# An antibody interface on a type III secretion protein

The target was a type III secretion protein from Halomonadaceae, or possibly one domain of it. The site was a mostly helical surface where arginines lay among hydrophobic side chains, with the acidic N-terminal stretch alongside.

Target sequence: MNDNDDRDAADLLHLMGHLYLKSGQAQRGLALLLIANRMAPDHLGVLHALCRGFLTTGNGQRAINVIARLEASGQHDNTLLLLRSRAEWLNGEHASARQHFQTYLERRKREEGRLGPPSTDANQRGEPAA

Starting antibody Fv: VH: EVQLQQSGAELVKPGASVKLSCKASGYTFTEYIMHWVKQRPGRGLEWIGRIFPLFGRKKYNLKFKSKATLTVDKPSSTAYMQLSSLTSEDSAVYYCARPLEEDDRSLGYWGQGTTLTVSS VL: QAVVTQESALTTSPGETVTLTCRSSTGAVTMLNGANWVQEKPRHLFTGLIGGTSNRVPGVPARFSGSLIGNKAALTITGAQTEDEAIYFCALYYSSRFVFGGGTKLTVL

Backbone model:
């Protein structure tokens, strides 16, 4: 099926694009991710990677647009708040960026408190001193 | 400047085939999907399908899957749509459209349209 | 099969703000539908205005804006001009397919 073939091609391009981003070749990574997105427009992994690619290359507005698509698809993880904060900062929307970052920090604290320390050494807890 | 230049009006007989063209300029042809849209007077607009020129990959509205065939010629930056077994229901204006850079699900740039008349 | 519904006609005056809406029979219109707005003027002159809900096509005047209002996509013309008299189509994306509304005839008097 063309849809399955498109998904498989998008998965390969996603992997390659992700690796280029991680290696610091952001423009190459972004180019592959844009192709992957055109092959499979609803691919959540590609959308996440595209968002990071736009942030790395300084395009806050395109990152915000991708985040909105992810949220509409039901993605609400705390990482999206961090990405939105970075995108808004790039766009000069500093008050909104600070609010989203503060919300991100509050959620992260709730997650750390809710999980609590497992049966691990208290000296290795990640809680910062100040 | 993005431009989509479509071929001229066609007058054809029922049962024949026709191949419509859309020549792209002002951007890298292989980087963007090309969409095709049908407009009949008083009947609104219908999406026919799209092709991604880089790989030649196509998707069709099921209504048009046995009617339309989308192809591209990369060297000339031209997209084609062949319509087969023509009937009076195929008389329409046909448009090519390219997405915005910001969203591949958009229909941002439009060709001027090609009028097809199927007449006995 | 999704049905996309628009107002059949609206009337406004120069300088006024008018909002056209686009509703989906399948539910609320979201960013996943990537709403498109296209203007048709006489002799089948089509001009893309908005894609992906809110992205203005380059060259389109700033008075045109796209958004989601309630469960619908919306095209807002802030400070309508006489040249804005046209038919406006919306198109919604549904998993690799587009469905067009019937168009809204905007009259500017």
């Amino acid at each position: 099926m063309n849809d399955n073939d498109d998904r498989d091609a998008a998965d390969l391009l996603h992997l390659m694009g992700h690796l280029y981003l991680k290696s610091g070749q952001a423009q190459r990574g972004l180019a592959l991710l844009l192709i992957a997105n055109r092959m499979a427009p609803d691919h959540l992994g590609v959308l996440h990677a595209l968002c990071r690619g736009f942030l790395t290359t300084g395009n806050g507005q395109r990152a915000i647009n991708v985040i909105a698509r992810l949220e509409a698809s039901g993605q609400h993880d705390n990482t999206l708040l961090l990405l939105r904060s970075r995108a808004e900062w790039l766009n000069g929307e500093h008050a909104s960026a600070r609010q989203h970052f503060q919300t991100y920090l509050e959620r992260r604290k709730r997650e750390e408190g809710r999980l609590g320390p497992p049966s691990t050494d208290a000296n290795q807890r990640g809680e910062p001193a100040a | 400047e993005v431009q989509l230049q479509q071929s001229g009006a066609e007058l054809v007989k029922p049962g024949a085939s026709v191949k419509l063209s859309c020549k792209a300029s002002g951007y890298t042809f292989t980087e963007y999907i090309m969409h095709w849209v049908k407009q009949r007077p008083g009947r609104g607009l219908e999406w026919i399908g799209r092709i991604f020129p880089l790989f030649g990959r196509k998707k069709y509205n099921l209504k048009f899957k046995s009617k339309a065939t989308l192809t591209v010629d990369k060297p000339s930056s031209t997209a084609y749509m062949q319509l087969s077994s023509l009937t009076s229901e195929d008389s329409a204006v046909y448009y090519c459209a390219r997405p915005l850079e910001e969203d591949d699900r958009s229909l941002g740039y439009w060709g001027q349209g090609t009028t097809l008349t199927v007449s006995s | 099969q999704a049905v996309v519904t628009q107002e059949s006609a609206l009337t406004t005056s120069p300088g006024e703000t008018v909002t056209l809406t686009c509703r989906s029979s399948t539910g609320a219109v979201t960013m996943l539908n990537g709403a498109n707005w296209v203007q048709e003027k006489p002799r089948h002159l089509f001009t893309g205005l908005i894609g992906g809900t809110s992205n203005r096509v380059p060259g389109v005047p700033a008075r045109f804006s796209g958004s989601l209002i309630g469960n619908k996509a919306a095209l807002t013309i802030t400070g309508a001009q006489t040249e804005d008299e046209a038919i406006y189509f919306c198109a919604l994306y549904y998993s690799s397919r587009f469905v067009f509304g019937g168009g809204t005839k905007l009259t500017v008097l």

All structures and outcomes here came from a prediction model, and real binding may differ. Numbering runs sequentially along each chain. Antibody residues are marked HC (heavy chain) or LC (light chain), and unmarked residues are the target's. Each round was compared with the baseline, the best design up to that point.

## CDR-H2 and its neighboring loops

Round 1 combined HC leucine 54 to isoleucine, HC arginine 105 to phenylalanine and LC serine 95 to asparagine. HC Leu54 had rested on Ile35, HC Arg105 lay against the like-charged Arg69, and LC Ser95 grazed Asp42. The predicted effect was negative. The model could not place the variant reliably, so the cause remained unclear.

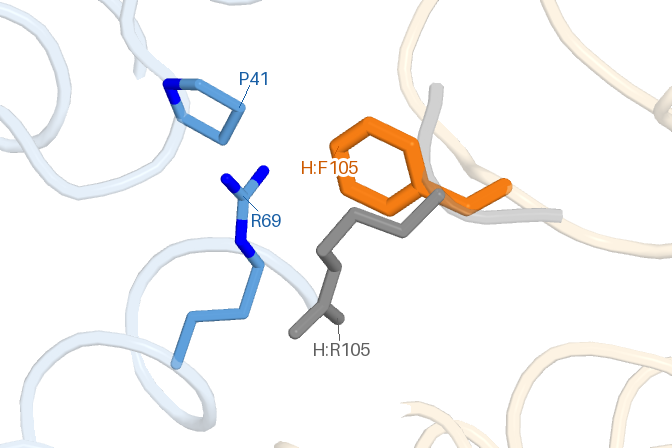
HC arginine 105 to phenylalanine near Pro41 and Arg69, with the old side chain gray, the new one orange and target residues blue. Each close-up shows one of several predicted models, with close polar atoms joined by dashes; some don't hold up in repeat predictions, and the text doesn't count them.

Round 2 changed only LC serine 95 to phenylalanine, at that glancing contact with Asp42. Predicted binding was about the same, and the baseline stayed. The ring settled against Asp42, while HC Phe55 reached Leu13 and HC Arg57 hydrogen-bonded to the Asp5 backbone. A greasy ring probably had little to offer a carboxylate.

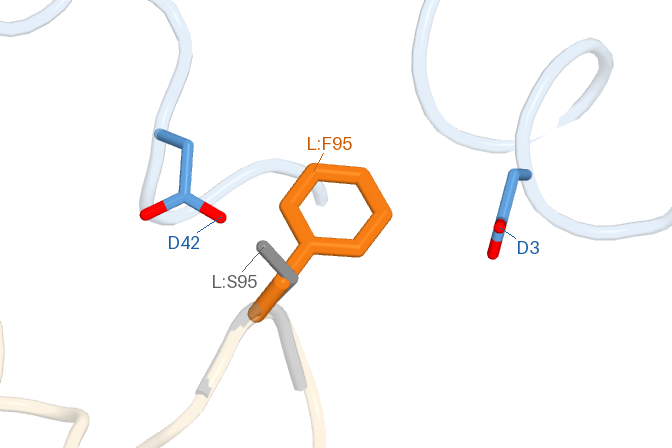
LC serine 95 to phenylalanine, with Asp3 and Asp42.

In round 3, HC tyrosine 32 to glutamine and HC isoleucine 33 to tryptophan accompanied HC leucine 54 to isoleucine. HC Tyr32 had brushed Arg38, HC Ile33 sat against it, and HC Leu54 met Ile35. A large predicted loss followed, with no dependable pose. Tryptophan may have crowded Arg38, though no substitution was isolated.

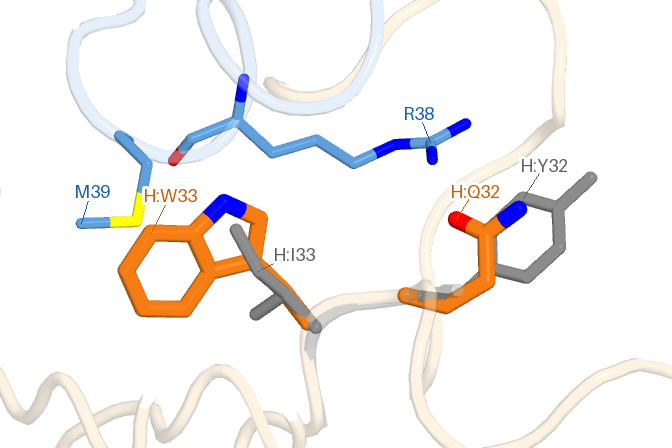
HC isoleucine 33 to tryptophan and HC tyrosine 32 to glutamine, overlaid on the baseline pose near Arg38 and Met39.

Round 4 tried HC arginine 50 to serine, where the arginine had formed a salt bridge with Asp6. The predicted effect was neutral, leaving the baseline in place. Serine made no lasting contact. The bridge was apparently dispensable, perhaps because HC Arg57 also paired with Asp6.

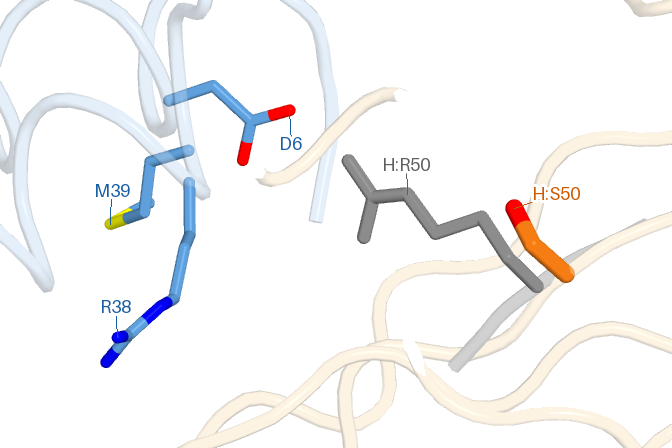
HC arginine 50 to serine, with Asp6, Arg38 and Met39.

Round 5 brought together HC phenylalanine 55 to leucine, HC arginine 57 to isoleucine and HC arginine 105 to tyrosine. HC Phe55 had touched Met39, HC Arg57 lay along Asp5 and salt-bridged Asp6, and HC Arg105 met Arg69. The variant was predicted to bind far more weakly, and its placement was uncertain. Removing a positive charge beside two aspartates was one plausible cause.

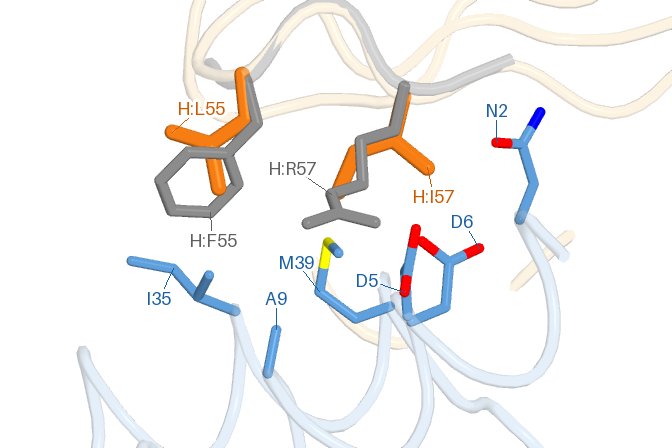
HC arginine 57 to isoleucine and HC phenylalanine 55 to leucine, overlaid on the baseline pose near Asn2, Asp5, Asp6, Ile35 and Met39.

Round 6 took HC phenylalanine 55 to leucine alone, at the Met39 contact. This gave a predicted gain and became the baseline. Leucine kept the same partner, so the contacts offered no clear explanation, though a smaller aliphatic side chain may have fitted the methionine better. Round 5's predicted loss now pointed toward its other substitutions.

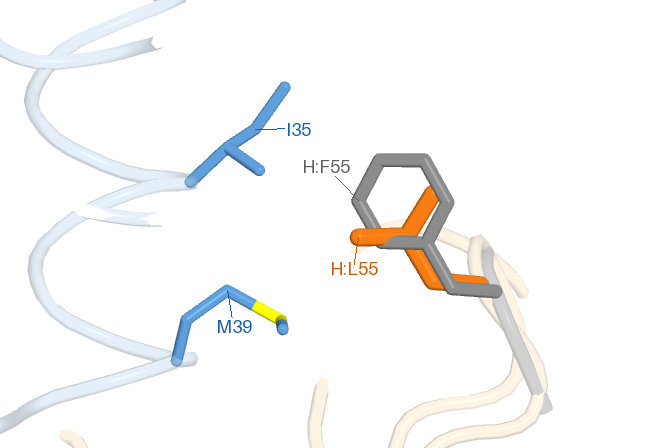
HC phenylalanine 55 to leucine, with Ile35 and Met39.

## The charged contacts of CDR-H3 and CDR-H2

Round 7 combined HC glutamate 101 to glycine, LC threonine 30 to glutamine and LC serine 95 to valine. HC Glu101 had held Arg62 through a salt bridge and a backbone hydrogen bond, while the LC residues only skimmed Ala72 and Asp42, respectively. The predicted effect was strongly negative, and no trustworthy pose emerged. Glycine may have loosened CDR-H3, but the other substitutions could also have contributed.

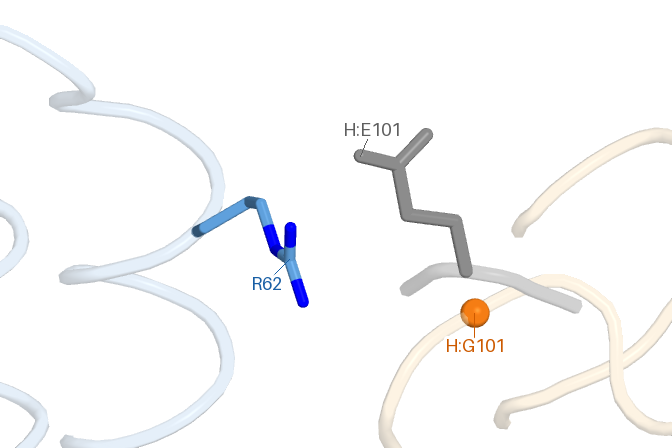
HC glutamate 101 to glycine, overlaid on the baseline pose beside Arg62.

Round 8 tested HC arginine 57 to methionine. The arginine had bridged to Asp6 and leaned on Met39. The result was a large predicted loss, without a settled binding position. Methionine offered a long side chain but no charge, suggesting, in line with round 5, that the positive group mattered here.

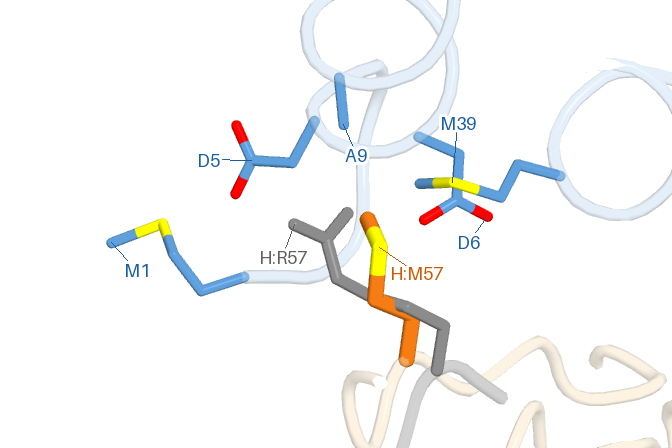
HC arginine 57 to methionine, with Met1, Asp5, Asp6 and Met39.

In round 9, the substitution was HC arginine 105 to methionine, at a residue touching Pro41 and sitting close to the positive Arg69. This design was predicted to bind much more weakly and could not be docked with confidence. Removing the apparent repulsion was not enough. Arginine may have supplied bulk or hydrogen bonding that methionine lacked.

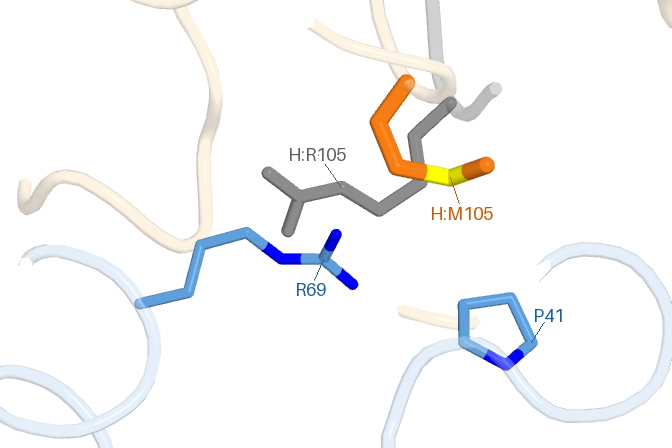
HC arginine 105 to methionine, with Pro41 and Arg69.

## Where the light chain meets CDR-H3

Round 10 joined HC aspartate 104 to glutamate, LC methionine 31 to alanine and LC tyrosine 93 to phenylalanine. HC Asp104 had hydrogen-bonded to Asn37 and salt-bridged Arg38, LC Met31 touched Ala68, and LC Tyr93 brushed Pro41 and Asp42. Predicted binding hardly moved, and the baseline held. The longer HC Glu104 kept the Asn37 bond, reached Pro41 and bridged to Arg69 instead. LC Ala31 touched Ala68 and Arg69, while LC Phe93 had no stable partner. Trading one salt bridge for another may have been an even exchange.

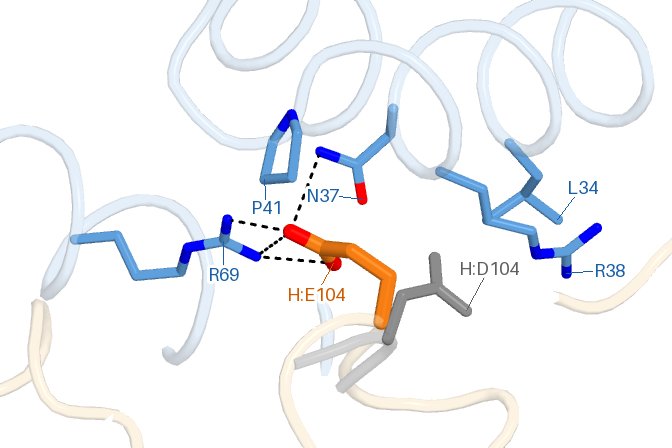
HC aspartate 104 to glutamate, with Asn37, Arg38, Pro41 and Arg69.

Round 11 introduced LC glycine 34 to tyrosine, where the glycine had made no consistent target contact. The model returned a large predicted loss and no reliable pose. The ring may have lacked room among this baseline's side chains.

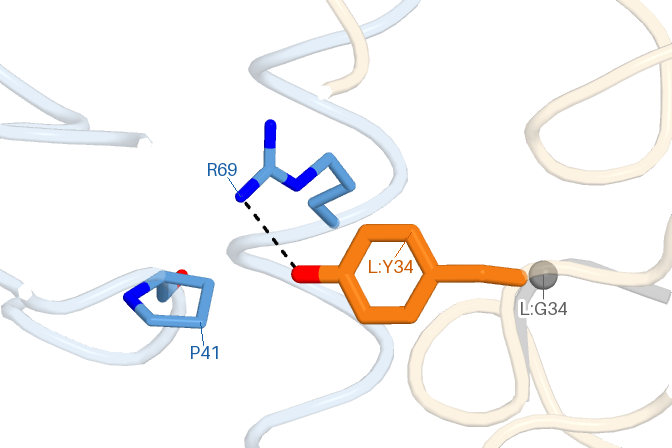
LC glycine 34 to tyrosine, with Pro41 and Arg69.

Round 12 changed LC tyrosine 93 to lysine, at the light contact with Pro41 and Asp42. The predicted effect was sharply negative, leaving the pose unresolved despite lysine's potential to pair with Asp42. Since phenylalanine had been tolerated in round 10, an aromatic ring here may have supported the antibody's own loops.

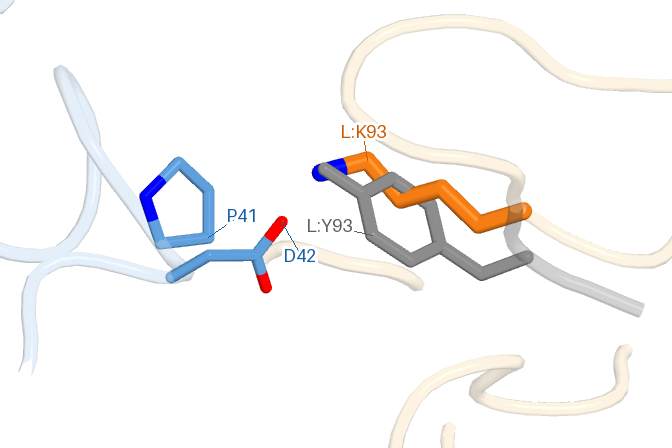
LC tyrosine 93 to lysine, with Pro41 and Asp42.

Round 13 combined HC arginine 105 to tyrosine, LC glycine 34 to tyrosine and LC phenylalanine 98 to leucine. HC Arg105 had touched Pro41 and Arg69, and neither LC residue had a regular target partner. The trio was predicted to bind more tightly and became the baseline.

HC Tyr105 stayed against Pro41 and hydrogen-bonded to the Asn37 backbone, LC Tyr34 lay against Arg69, and LC Leu98 remained off the target. HC Glu102 gained contacts with Leu34 and Arg38 and a bridge to Arg62. Meanwhile, HC Glu101 lost its backbone bond to Arg62, and HC Asp104 lost its Asn37 bond and Arg38 packing. Because LC Tyr34 alone had brought a predicted loss, its companions probably made room for it or removed a competing arginine beside Arg69.

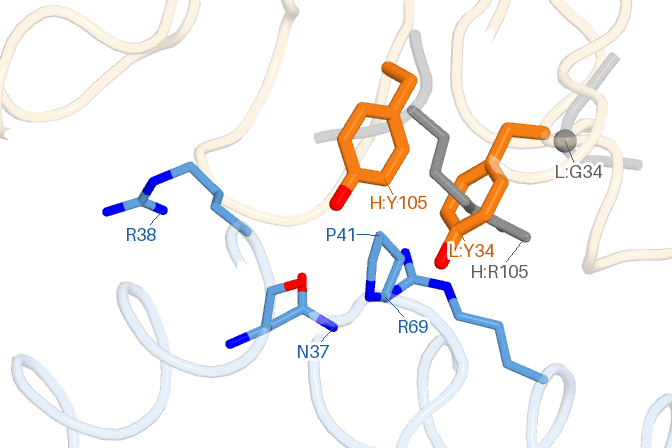
HC arginine 105 to tyrosine and LC glycine 34 to tyrosine, with Asn37, Arg38, Pro41 and Arg69.

## Around Arg62

Round 14 made HC lysine 59 to histidine, HC glutamate 101 to glutamine and HC aspartate 103 to asparagine. HC Lys59 had paired with Asp3, and HC Glu101 with Arg62. HC Asp103 had bridged both Arg62 and Arg69 while touching Leu34 and Phe54. The predicted loss was large. HC His59 lost its partner, and HC Gln101 merely rested on Arg62. HC Asn103 kept Leu34 and hydrogen-bonded to both arginines, but lost Phe54 and both bridges. Neutralizing two acids on this basic patch was probably costly.

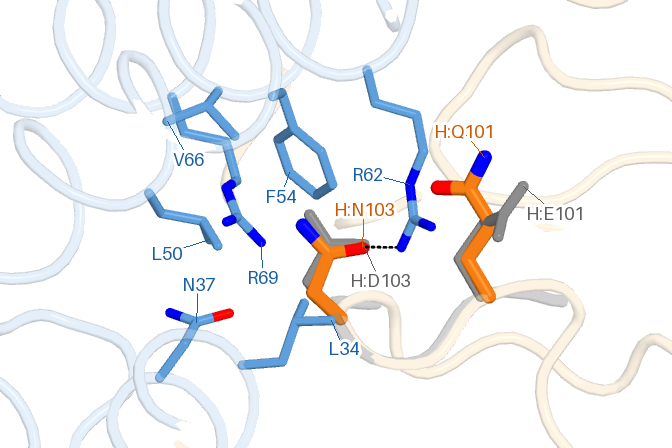
HC aspartate 103 to asparagine and HC glutamate 101 to glutamine, with Leu34, Phe54, Arg62 and Arg69.

Round 15 combined HC arginine 50 to tyrosine, HC glutamate 101 to asparagine and LC asparagine 55 to threonine. HC Arg50 by then only grazed Arg38, HC Glu101 bridged to Arg62, and LC Asn55 skimmed Gln61 and Asn65. The predicted effect was positive, and all three were kept.

HC Tyr50 made no firm contact, HC Asn101 stayed against Arg62, and LC Thr55 brushed Asn65. HC Asp104 gained a backbone bond to Arg38, and LC Met31 reached Asn65. The HC Lys59 bridge to Asp3 disappeared, as did the Arg38 backbone bond of HC Glu31 and the Arg38 packing of HC Glu102. These shifts did not clearly explain the predicted gain. Still, the HC 59 and HC 101 bridges appeared expendable, making HC Asn103 the leading suspect in round 14.

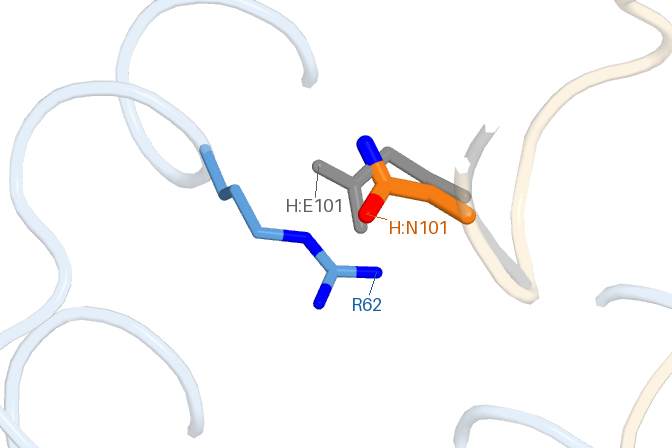
HC glutamate 101 to asparagine, beside Arg62.

## The whole interface

Round 15 produced the best design, with a confidently modelled interface and far tighter predicted binding than the start. It carried HC Tyr50, HC Leu55, HC Asn101, HC Tyr105, LC Tyr34, LC Thr55 and LC Leu98.

Final sequence: VH: EVQLQQSGAELVKPGASVKLSCKASGYTFTEYIMHWVKQRPGRGLEWIGYIFPLLGRKKYNLKFKSKATLTVDKPSSTAYMQLSSLTSEDSAVYYCARPLNEDDYSLGYWGQGTTLTVSS VL: QAVVTQESALTTSPGETVTLTCRSSTGAVTMLNYANWVQEKPRHLFTGLIGGTSTRVPGVPARFSGSLIGNKAALTITGAQTEDEAIYFCALYYSSRLVFGGGTKLTVL

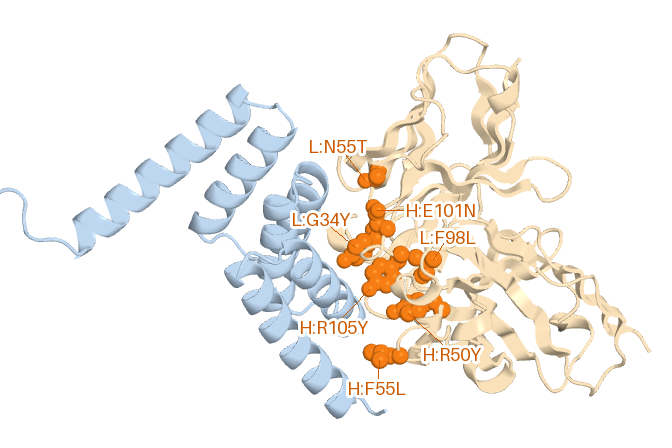
The final complex, with the target pale blue, the antibody pale orange and side chains that differ from the start as orange spheres.

The predictions favored acids at HC 102 and HC 103, both facing Arg62 and the latter also reaching Arg69, plus an arginine at HC 57 for Asp6. Hydrophobic HC Phe52, HC Leu54 and HC Leu55 covered Ile35 and Met39, with leucine preferred over phenylalanine at HC 55. HC Ile33 and HC Tyr105 lay against Arg38, while LC Met31, LC Leu32 and LC Tyr34 gathered around Arg69.

The tyrosines at HC 105 and LC 34 were favored only as a package with LC Leu98. The predictions argued against adding LC Tyr34 alone, placing methionine at HC 57 or HC 105, putting lysine at LC 93 and, less certainly, neutralizing HC Asp103.